Student: A histidine sits midway along a strand of this target, a bacterial DJ-1/PfpI family protein, with two helices nearby. The designed minibinder lies against that strand.

The target is: MQIAVLIFDQVTALEAVVPYEVLSRLPLAQVTFVNERIGQVRCDTGRLALTADAVLDELPHPDVIVVPGGAGRHRHMGNGSVHRWLRSASHTATWVFGVGEGSLILAAAGVLHGRGVATSHDCLREEIERLGALPVQARAHIDGICATAADAASAVDLALEVARRTAGTEATDRIRDQLASLPTVIPAAGDRN

The starting binder is: SPNAESFEAVAIPHKGKVLNFLFVFRQAKLIEITGPDYEEYKDDPEIKKKFEEYRKIFEKILQ

In silico complex, binder last:
């Protein structure tokens, strides 16, 4: 199973790395970080770099496409190599996985047209609608092949659900055990009412 | 799509632990609760009360 994780200059590292850390542990998974060029991209925090091992055209037909957001997402909202690759590669994908503003990149490419998209912010709702998708006020959402998470934290649970649908509960439980989530003692926001 | 699903991760403090559940919604209704702690705690009265509280909150948000 070929998994392409898009990275680009000023990507939000957690939005790429969280799906990677879950999905790379699937049986027979082959994860490749892809960019317009091989080599390092600088994350939006300024001190971390991620390395692309392939260019986009080397993975024309991935089974899973992961699209993170970040400050650099603005460069990929129009007609460019990322935009064209997403439009083409999505036709054969089993999953398209958007995190945060990465869902805007996907929507701009038309990949999310008519699909529900997880969003937690009113400003993203208007942009998602303008791009032809349907904003859903949820942390994570699955609509057909389109899996979207509102943020990196929600992407953990969404990636585990994609793993469950791909390889079953036993494999997913092993991944969860390997990652060993730190429990929070702070209740969900609803408990503070 | 009518088969589309929304997900909410719920962390519930309980007896010195933090319990983790995943709430699954379709058409703005809770259809399933899963997660690592569901099977052990699904019949605990305090946890069932919390499930109902969160269900009401999230179904209202999703409408």
């Amino acid at each position: 199973m070929q998994i392409a994780v898009l990275i680009f200059d000023q990507v939000t590292a957690l939005e790429a790395v969280v799906p990677y850390e879950v999905l790379s542990r699937l049986p027979l998974a082959q994860v490749t970080f892809v960019n317009e060029r091989i080599g390092q991209v600088r994350c939006d925090t300024g001190r971390l770099a991620l390395t692309a091992d392939a260019v986009l055209d080397e993975l024309p037909h991935p089974d899973v496409i992961v699209v993170p957001g970040g400050a650099g997402r603005h460069r990929h909202m129009g007609n460019g190599s990322v935009h064209r690759w997403l439009r083409s590669a999505s036709h054969t994908a089993t999953w398209v996985f958007g995190v945060g503003e990465g869902s805007l990149i996907l929507a701009a490419a038309g990949v999310l047209h008519g699909r529900g998209v997880a969003t937690s912010h009113d400003c993203l709702r208007e942009e998602i609608e303008r791009l032809g998708a349907l904003p859903v006020q949820a942390r994570a959402h699955i609509d057909g092949i389109c899996a979207t998470a509102a943020d990196a934290a929600s992407a953990v649970d969404l990636a585990l659900e994609v793993a469950r649908r791909t390889a079953g509960t036993e494999a997913t439980d092993r991944i969860r055990d390997q990652l060993a989530s730190l429990p929070t003692v702070i209740p969900a926001a609803g408990d503070r009412n | 799509s009518p088969n589309a699903e929304s997900f909410e991760a719920v962390a519930i403090p309980h007896k010195g632990k933090v319990l983790n559940f995943l709430f699954v919604f379709r058409q703005a209704k809770l259809i399933e609760i899963t997660g690592p702690d569901y099977e052990e705690y699904k019949d605990d009265p305090e946890i069932k009360k919390k499930f109902e509280e969160y269900r009401k909150i999230f179904e209202k948000i999703l409408q």

Tutor: That is the target's His141. Every structure here is computed, and every effect comes from comparing modelled interfaces, with nothing measured.

Student: Can you tell me whether serine in place of the binder's Ala9 improves affinity?

Tutor: Yes, predicted affinity improves. Alanine only grazes the target's Arg139 and Asp157, whereas serine's hydroxyl can donate a hydrogen bond, and one forms with Asp157. This mutant becomes the working design.

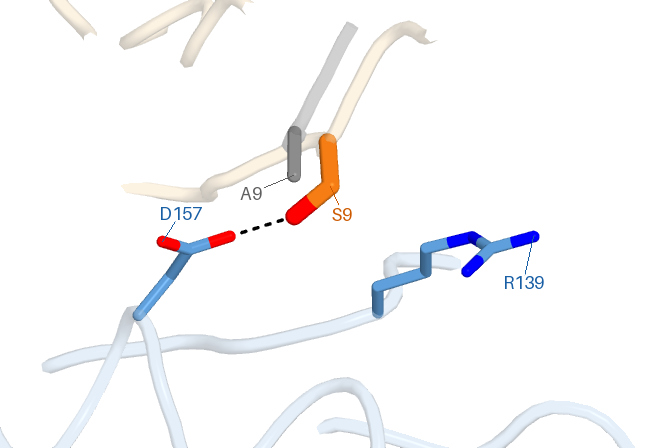
Serine in place of Ala9, with the old side chain gray, the new one orange, and the target's Arg139 and Asp157 blue. Throughout, dashed lines are the polar contacts of just the one model drawn; a bond that most other predictions lack is treated as absent in the text.

Student: True or false: glutamine in place of Glu8, with aspartate in place of Glu52, costs some binding.

Tutor: False; it gains predicted binding, and both mutations are kept. Glu8 packs against the target's Arg139 and hydrogen-bonds to its backbone. Glutamine keeps that bond, adds one to the backbone of Gln137 and packs against Ala138 instead, although the binder's Phe7 loses touch with His141. Glutamine's amide may suit backbone groups, but Asp52, despite making no steady contact, could contribute too.

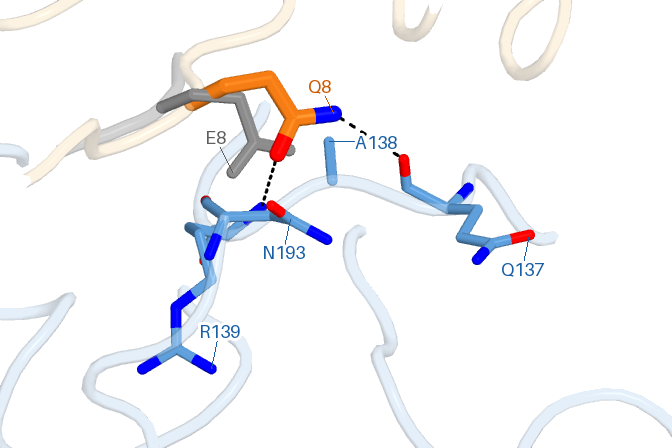
Glutamine in place of Glu8, near the target's Gln137, Ala138 and Arg139.

Student: Leucine in place of Ile61: good idea or bad?

Tutor: Neither, really. Modelled binding holds steady. These similarly sized hydrophobic residues both rest against the target's Gln137 from the binder's helix. The working design keeps isoleucine.

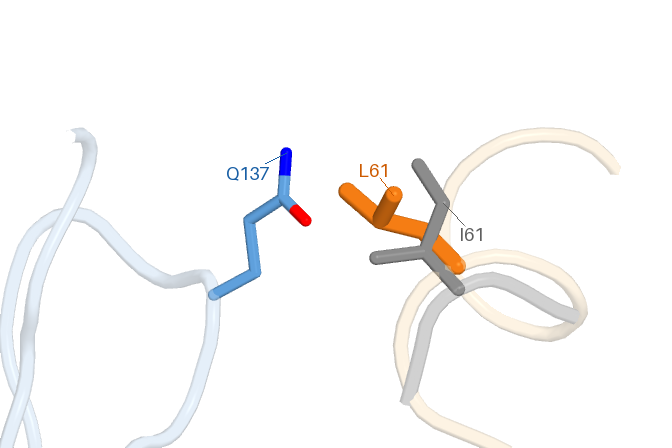
Leucine in place of Ile61, beside the target's Gln137.

Student: Is the effect of asparagine in place of Ser6, with threonine in place of Gln8, positive, negative or null?

Tutor: Strongly negative, the prediction says. Ser6 hydrogen-bonds to the target's His141, and Gln8 to its backbone. Asparagine may be too bulky, or threonine too short, but the mutant has no reliable placement on the target to inspect.

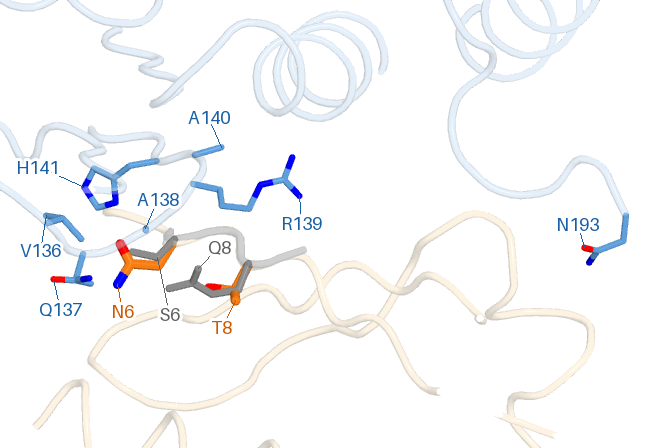
Asparagine in place of Ser6 and threonine in place of Gln8, along the target's Val136 to His141.

Student: Is binding impaired by arginine in place of Lys48?

Tutor: No, it is predicted to be preserved. Both are positively charged, and neither makes lasting contact with the target. Lysine stays.

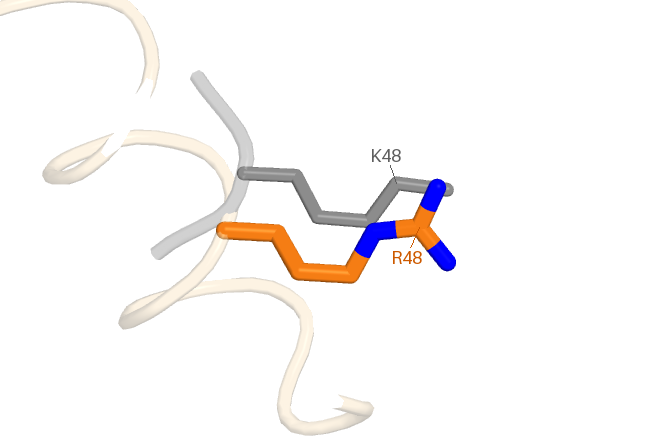
Arginine in place of Lys48, with no target residue close enough to draw.

Student: What does arginine in place of Glu5 do to binding?

Tutor: It weakens computed binding. The backbone hydrogen bonds to the target's His141 and Ile142 survive, but a salt bridge with its Arg165 gives way to two neighbouring positive charges. That probably outweighs removing a negative charge near its Glu161.

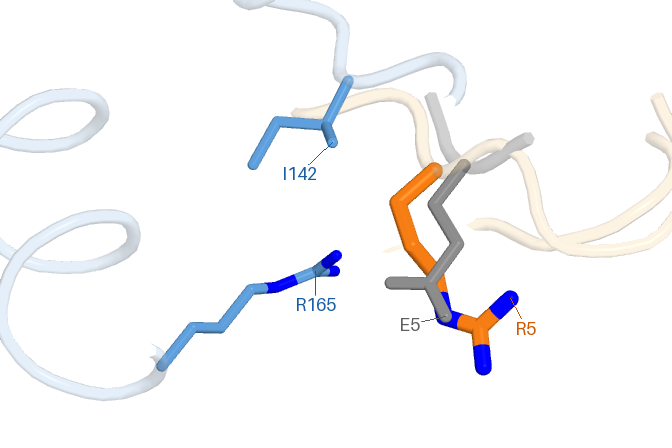
Arginine in place of Glu5, near the target's Ile142 and Arg165.

Student: Does tryptophan in place of Ser1, with isoleucine in place of Phe7, improve affinity?

Tutor: No, predicted affinity drops sharply. Ser1 hydrogen-bonds to the target's Asp143, while Phe7 pairs with the target's strand and lays its ring against Ala140, Ile142 and Glu161. Losing either the hydroxyl or the broad ring could matter; the mutant's position is too uncertain to tell.

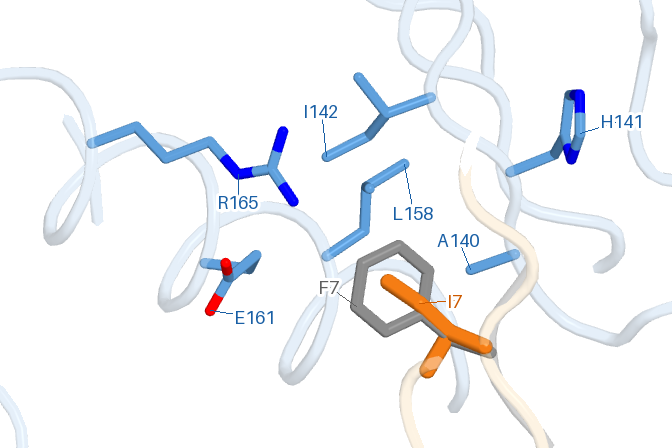
Isoleucine in place of Phe7, near the target's Ala140, Ile142 and Glu161.

Student: True or false: asparagine in place of Ser9, with tyrosine in place of Ile61, costs some binding.

Tutor: True, much of the predicted binding is lost. Ser9 only brushes the target's Asp157 in the working design, so its earlier bond looks fragile. Asn9 does bond there, and Tyr61 still packs against the target's Gln137, but the binder's Gln8 loses its bond to the backbone of Arg139. Either larger side chain might disturb the fit.

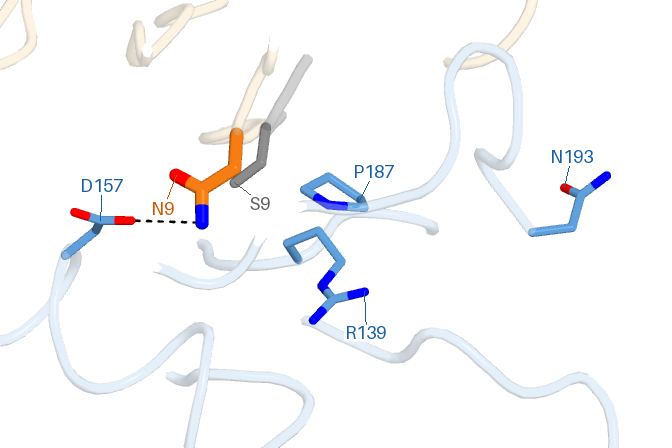
Asparagine in place of Ser9, near the target's Arg139 and Asp157.

Student: Alanine in place of Glu5, with methionine in place of Gln8: good idea or bad?

Tutor: Bad idea; modelled binding plunges, and no dependable bound arrangement emerges. Alanine cannot form a salt bridge with the target's Arg165, and methionine lacks glutamine's hydrogen-bonding amide. Either loss may be responsible.

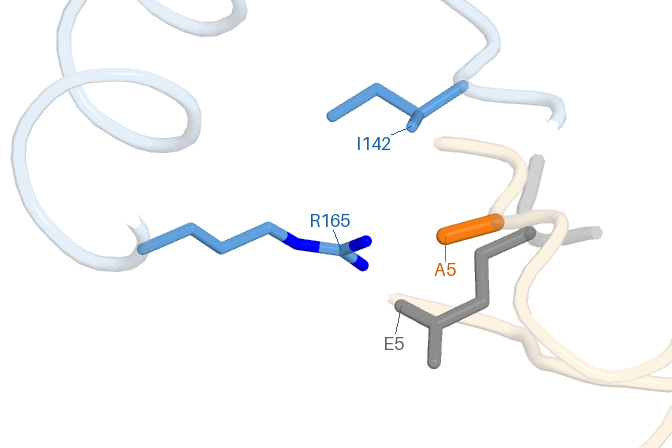
Alanine in place of Glu5, near the target's Ile142 and Arg165.

Student: Is the effect of arginine in place of Glu32, with lysine in place of Ile57, positive, negative or null?

Tutor: Positive, by prediction, and both join the working design. Glu32 has no steady partner, but arginine reaches from the binder's third strand to form a salt bridge with the target's Glu161, despite the like charge of its Arg164. Position 57 makes no stable contact before or after. The bridge is a plausible cause, though neither mutation appears alone.

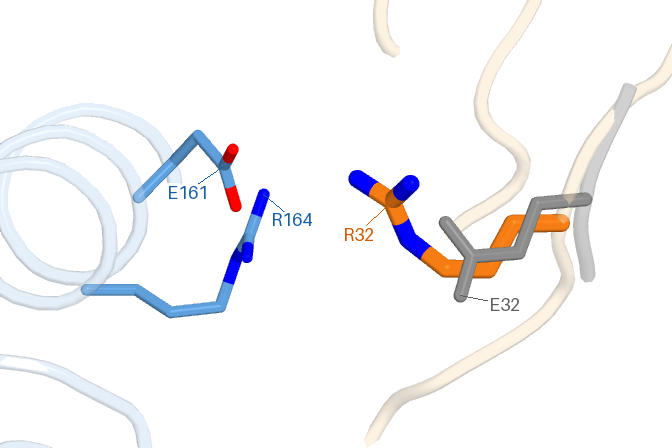
Arginine in place of Glu32, near the target's Glu161 and Arg164.

Student: Is binding impaired by valine in place of Ala4, with glutamate in place of Ile12?

Tutor: Yes, severely in the model, which cannot place the mutant with confidence. Ala4 sits against the target's Asp143, where branched valine might crowd. Ile12 has no steady target contact, but a charge there might unsettle the binder's own fold.

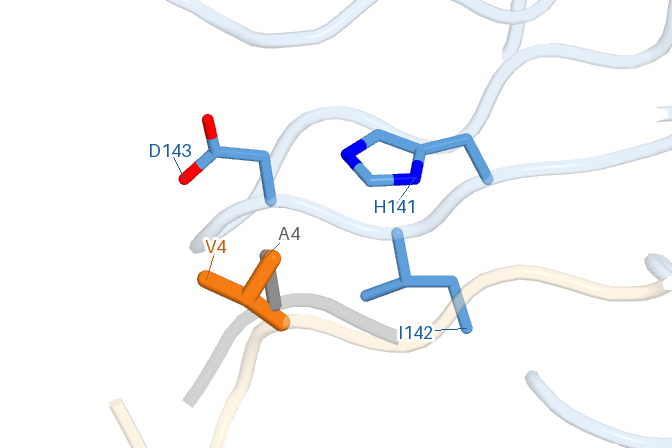
Valine in place of Ala4, near the target's His141, Ile142 and Asp143.

Student: What does leucine in place of Ile61 do to the present working design?

Tutor: Nothing notable; predicted binding holds steady. Leucine again takes over the packing against the target's Gln137, and isoleucine stays.

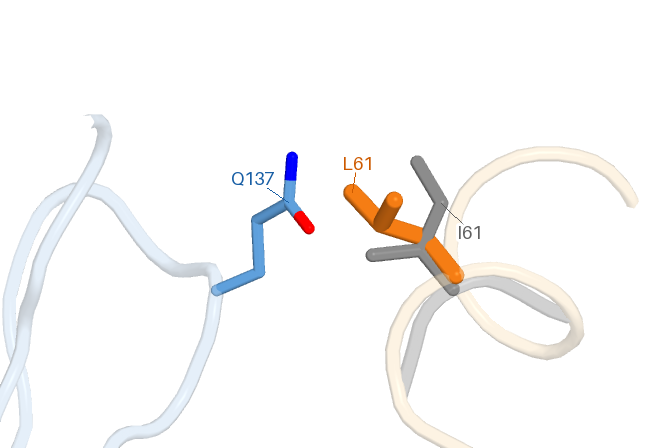
Leucine in place of Ile61, next to the target's Gln137.

Student: Does isoleucine in place of Ala11, with arginine in place of Leu62, improve affinity?

Tutor: No, computed affinity falls steeply. Position 11 makes no steady contact, and position 62 merely skims the target around Gln137, yet the binder shifts. Its Phe7 and Gln8 lose bonds to the target's backbone, and its Arg32 nears the target's Arg165. Fresh packing against the target's His141 and Arg176 apparently cannot compensate. The contacts don't reveal which mutation causes the shift.

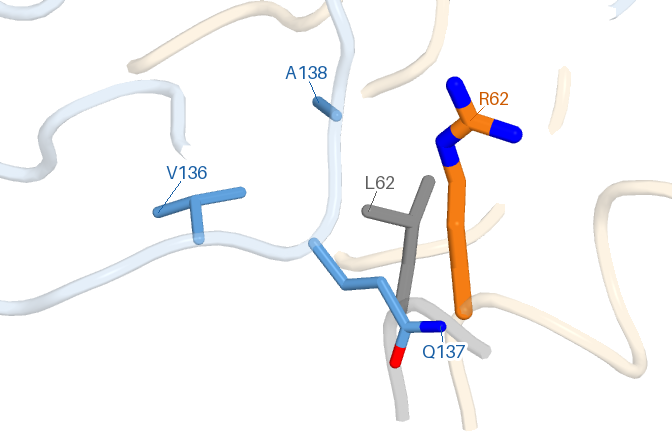
Arginine in place of Leu62, near the target's Val136, Gln137 and Ala138.

Student: True or false: glycine in place of Ser6 costs some binding.

Tutor: True, the predicted loss is large, and the binder's placement becomes uncertain. Glycine removes the hydroxyl available to the target's His141 and probably loosens the binder's strand as well. This single mutation shows that position 6 matters in itself.

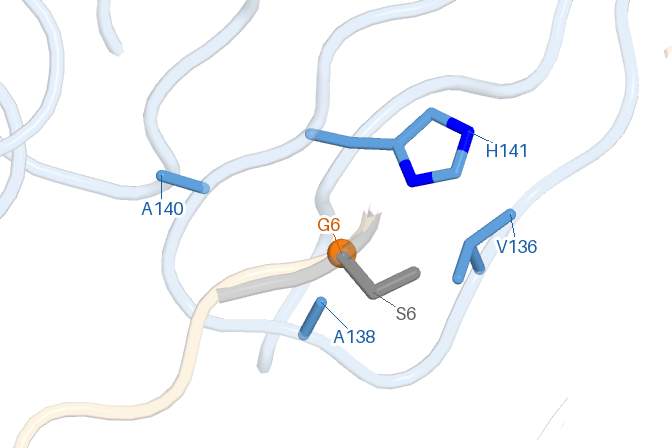
Glycine in place of Ser6, near the target's Ala140 and His141.

Student: Glycine in place of Ala4, with leucine in place of Ile61: good idea or bad?

Tutor: Bad idea; expected binding drops heavily. Glycine gives up alanine's packing against the target's Asp143, and the binder's Ser1 loses its bond there, although its Pro2 and Asn3 find new contacts. Leu61 still packs against the target's Gln137 and is neutral alone, so glycine is the likely cause.

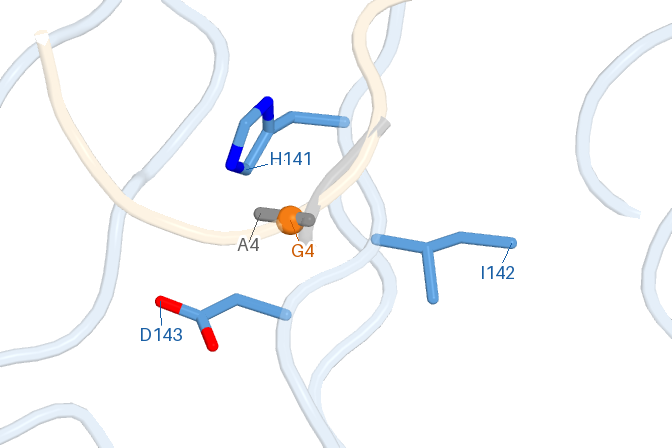
Glycine in place of Ala4, near the target's His141, Ile142 and Asp143.

Student: Which design is best overall?

Tutor: The one carrying Gln8, Ser9, Arg32, Asp52 and Lys57. It has a confidently modelled interface and is predicted to bind far better than the start.

Its sequence is: SPNAESFQSVAIPHKGKVLNFLFVFRQAKLIRITGPDYEEYKDDPEIKKKFDEYRKKFEKILQ

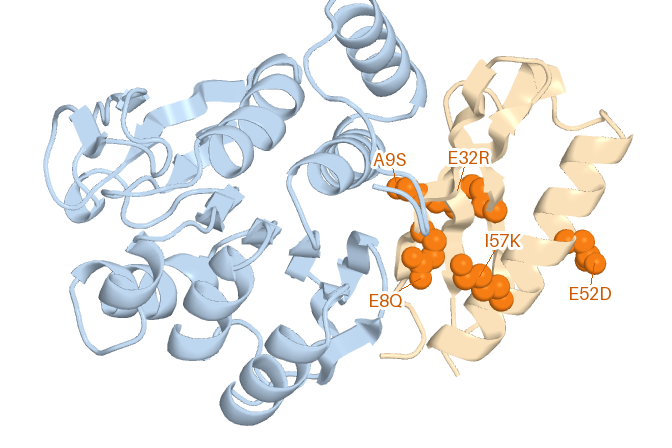
The final complex, with the target pale blue, the binder pale orange, and side chains that differ from the start as orange spheres.

Student: What does this target want from a binder?

Tutor: The predictions favor a strand paired with the target's Arg139 to Ile142. Along it, they favor a negative charge at binder position 5 for Arg165, serine at 6 for His141, and probably phenylalanine at 7 for packing and glutamine at 8 for backbone bonds. Serine beats alanine at 9, though its bond to Asp157 does not persist.

Around that strand, the favored design has Ser1 and Ala4 against the target's Asp143, Leu22 against its Asp157, and Arg32 paired with its Glu161. Isoleucine or leucine serves at 61. The predictions argue against arginine at 5 and glycine at 4 or 6. Added bulk at 4, 6, 9 or 11 is also suspect, though that evidence comes only from double mutants.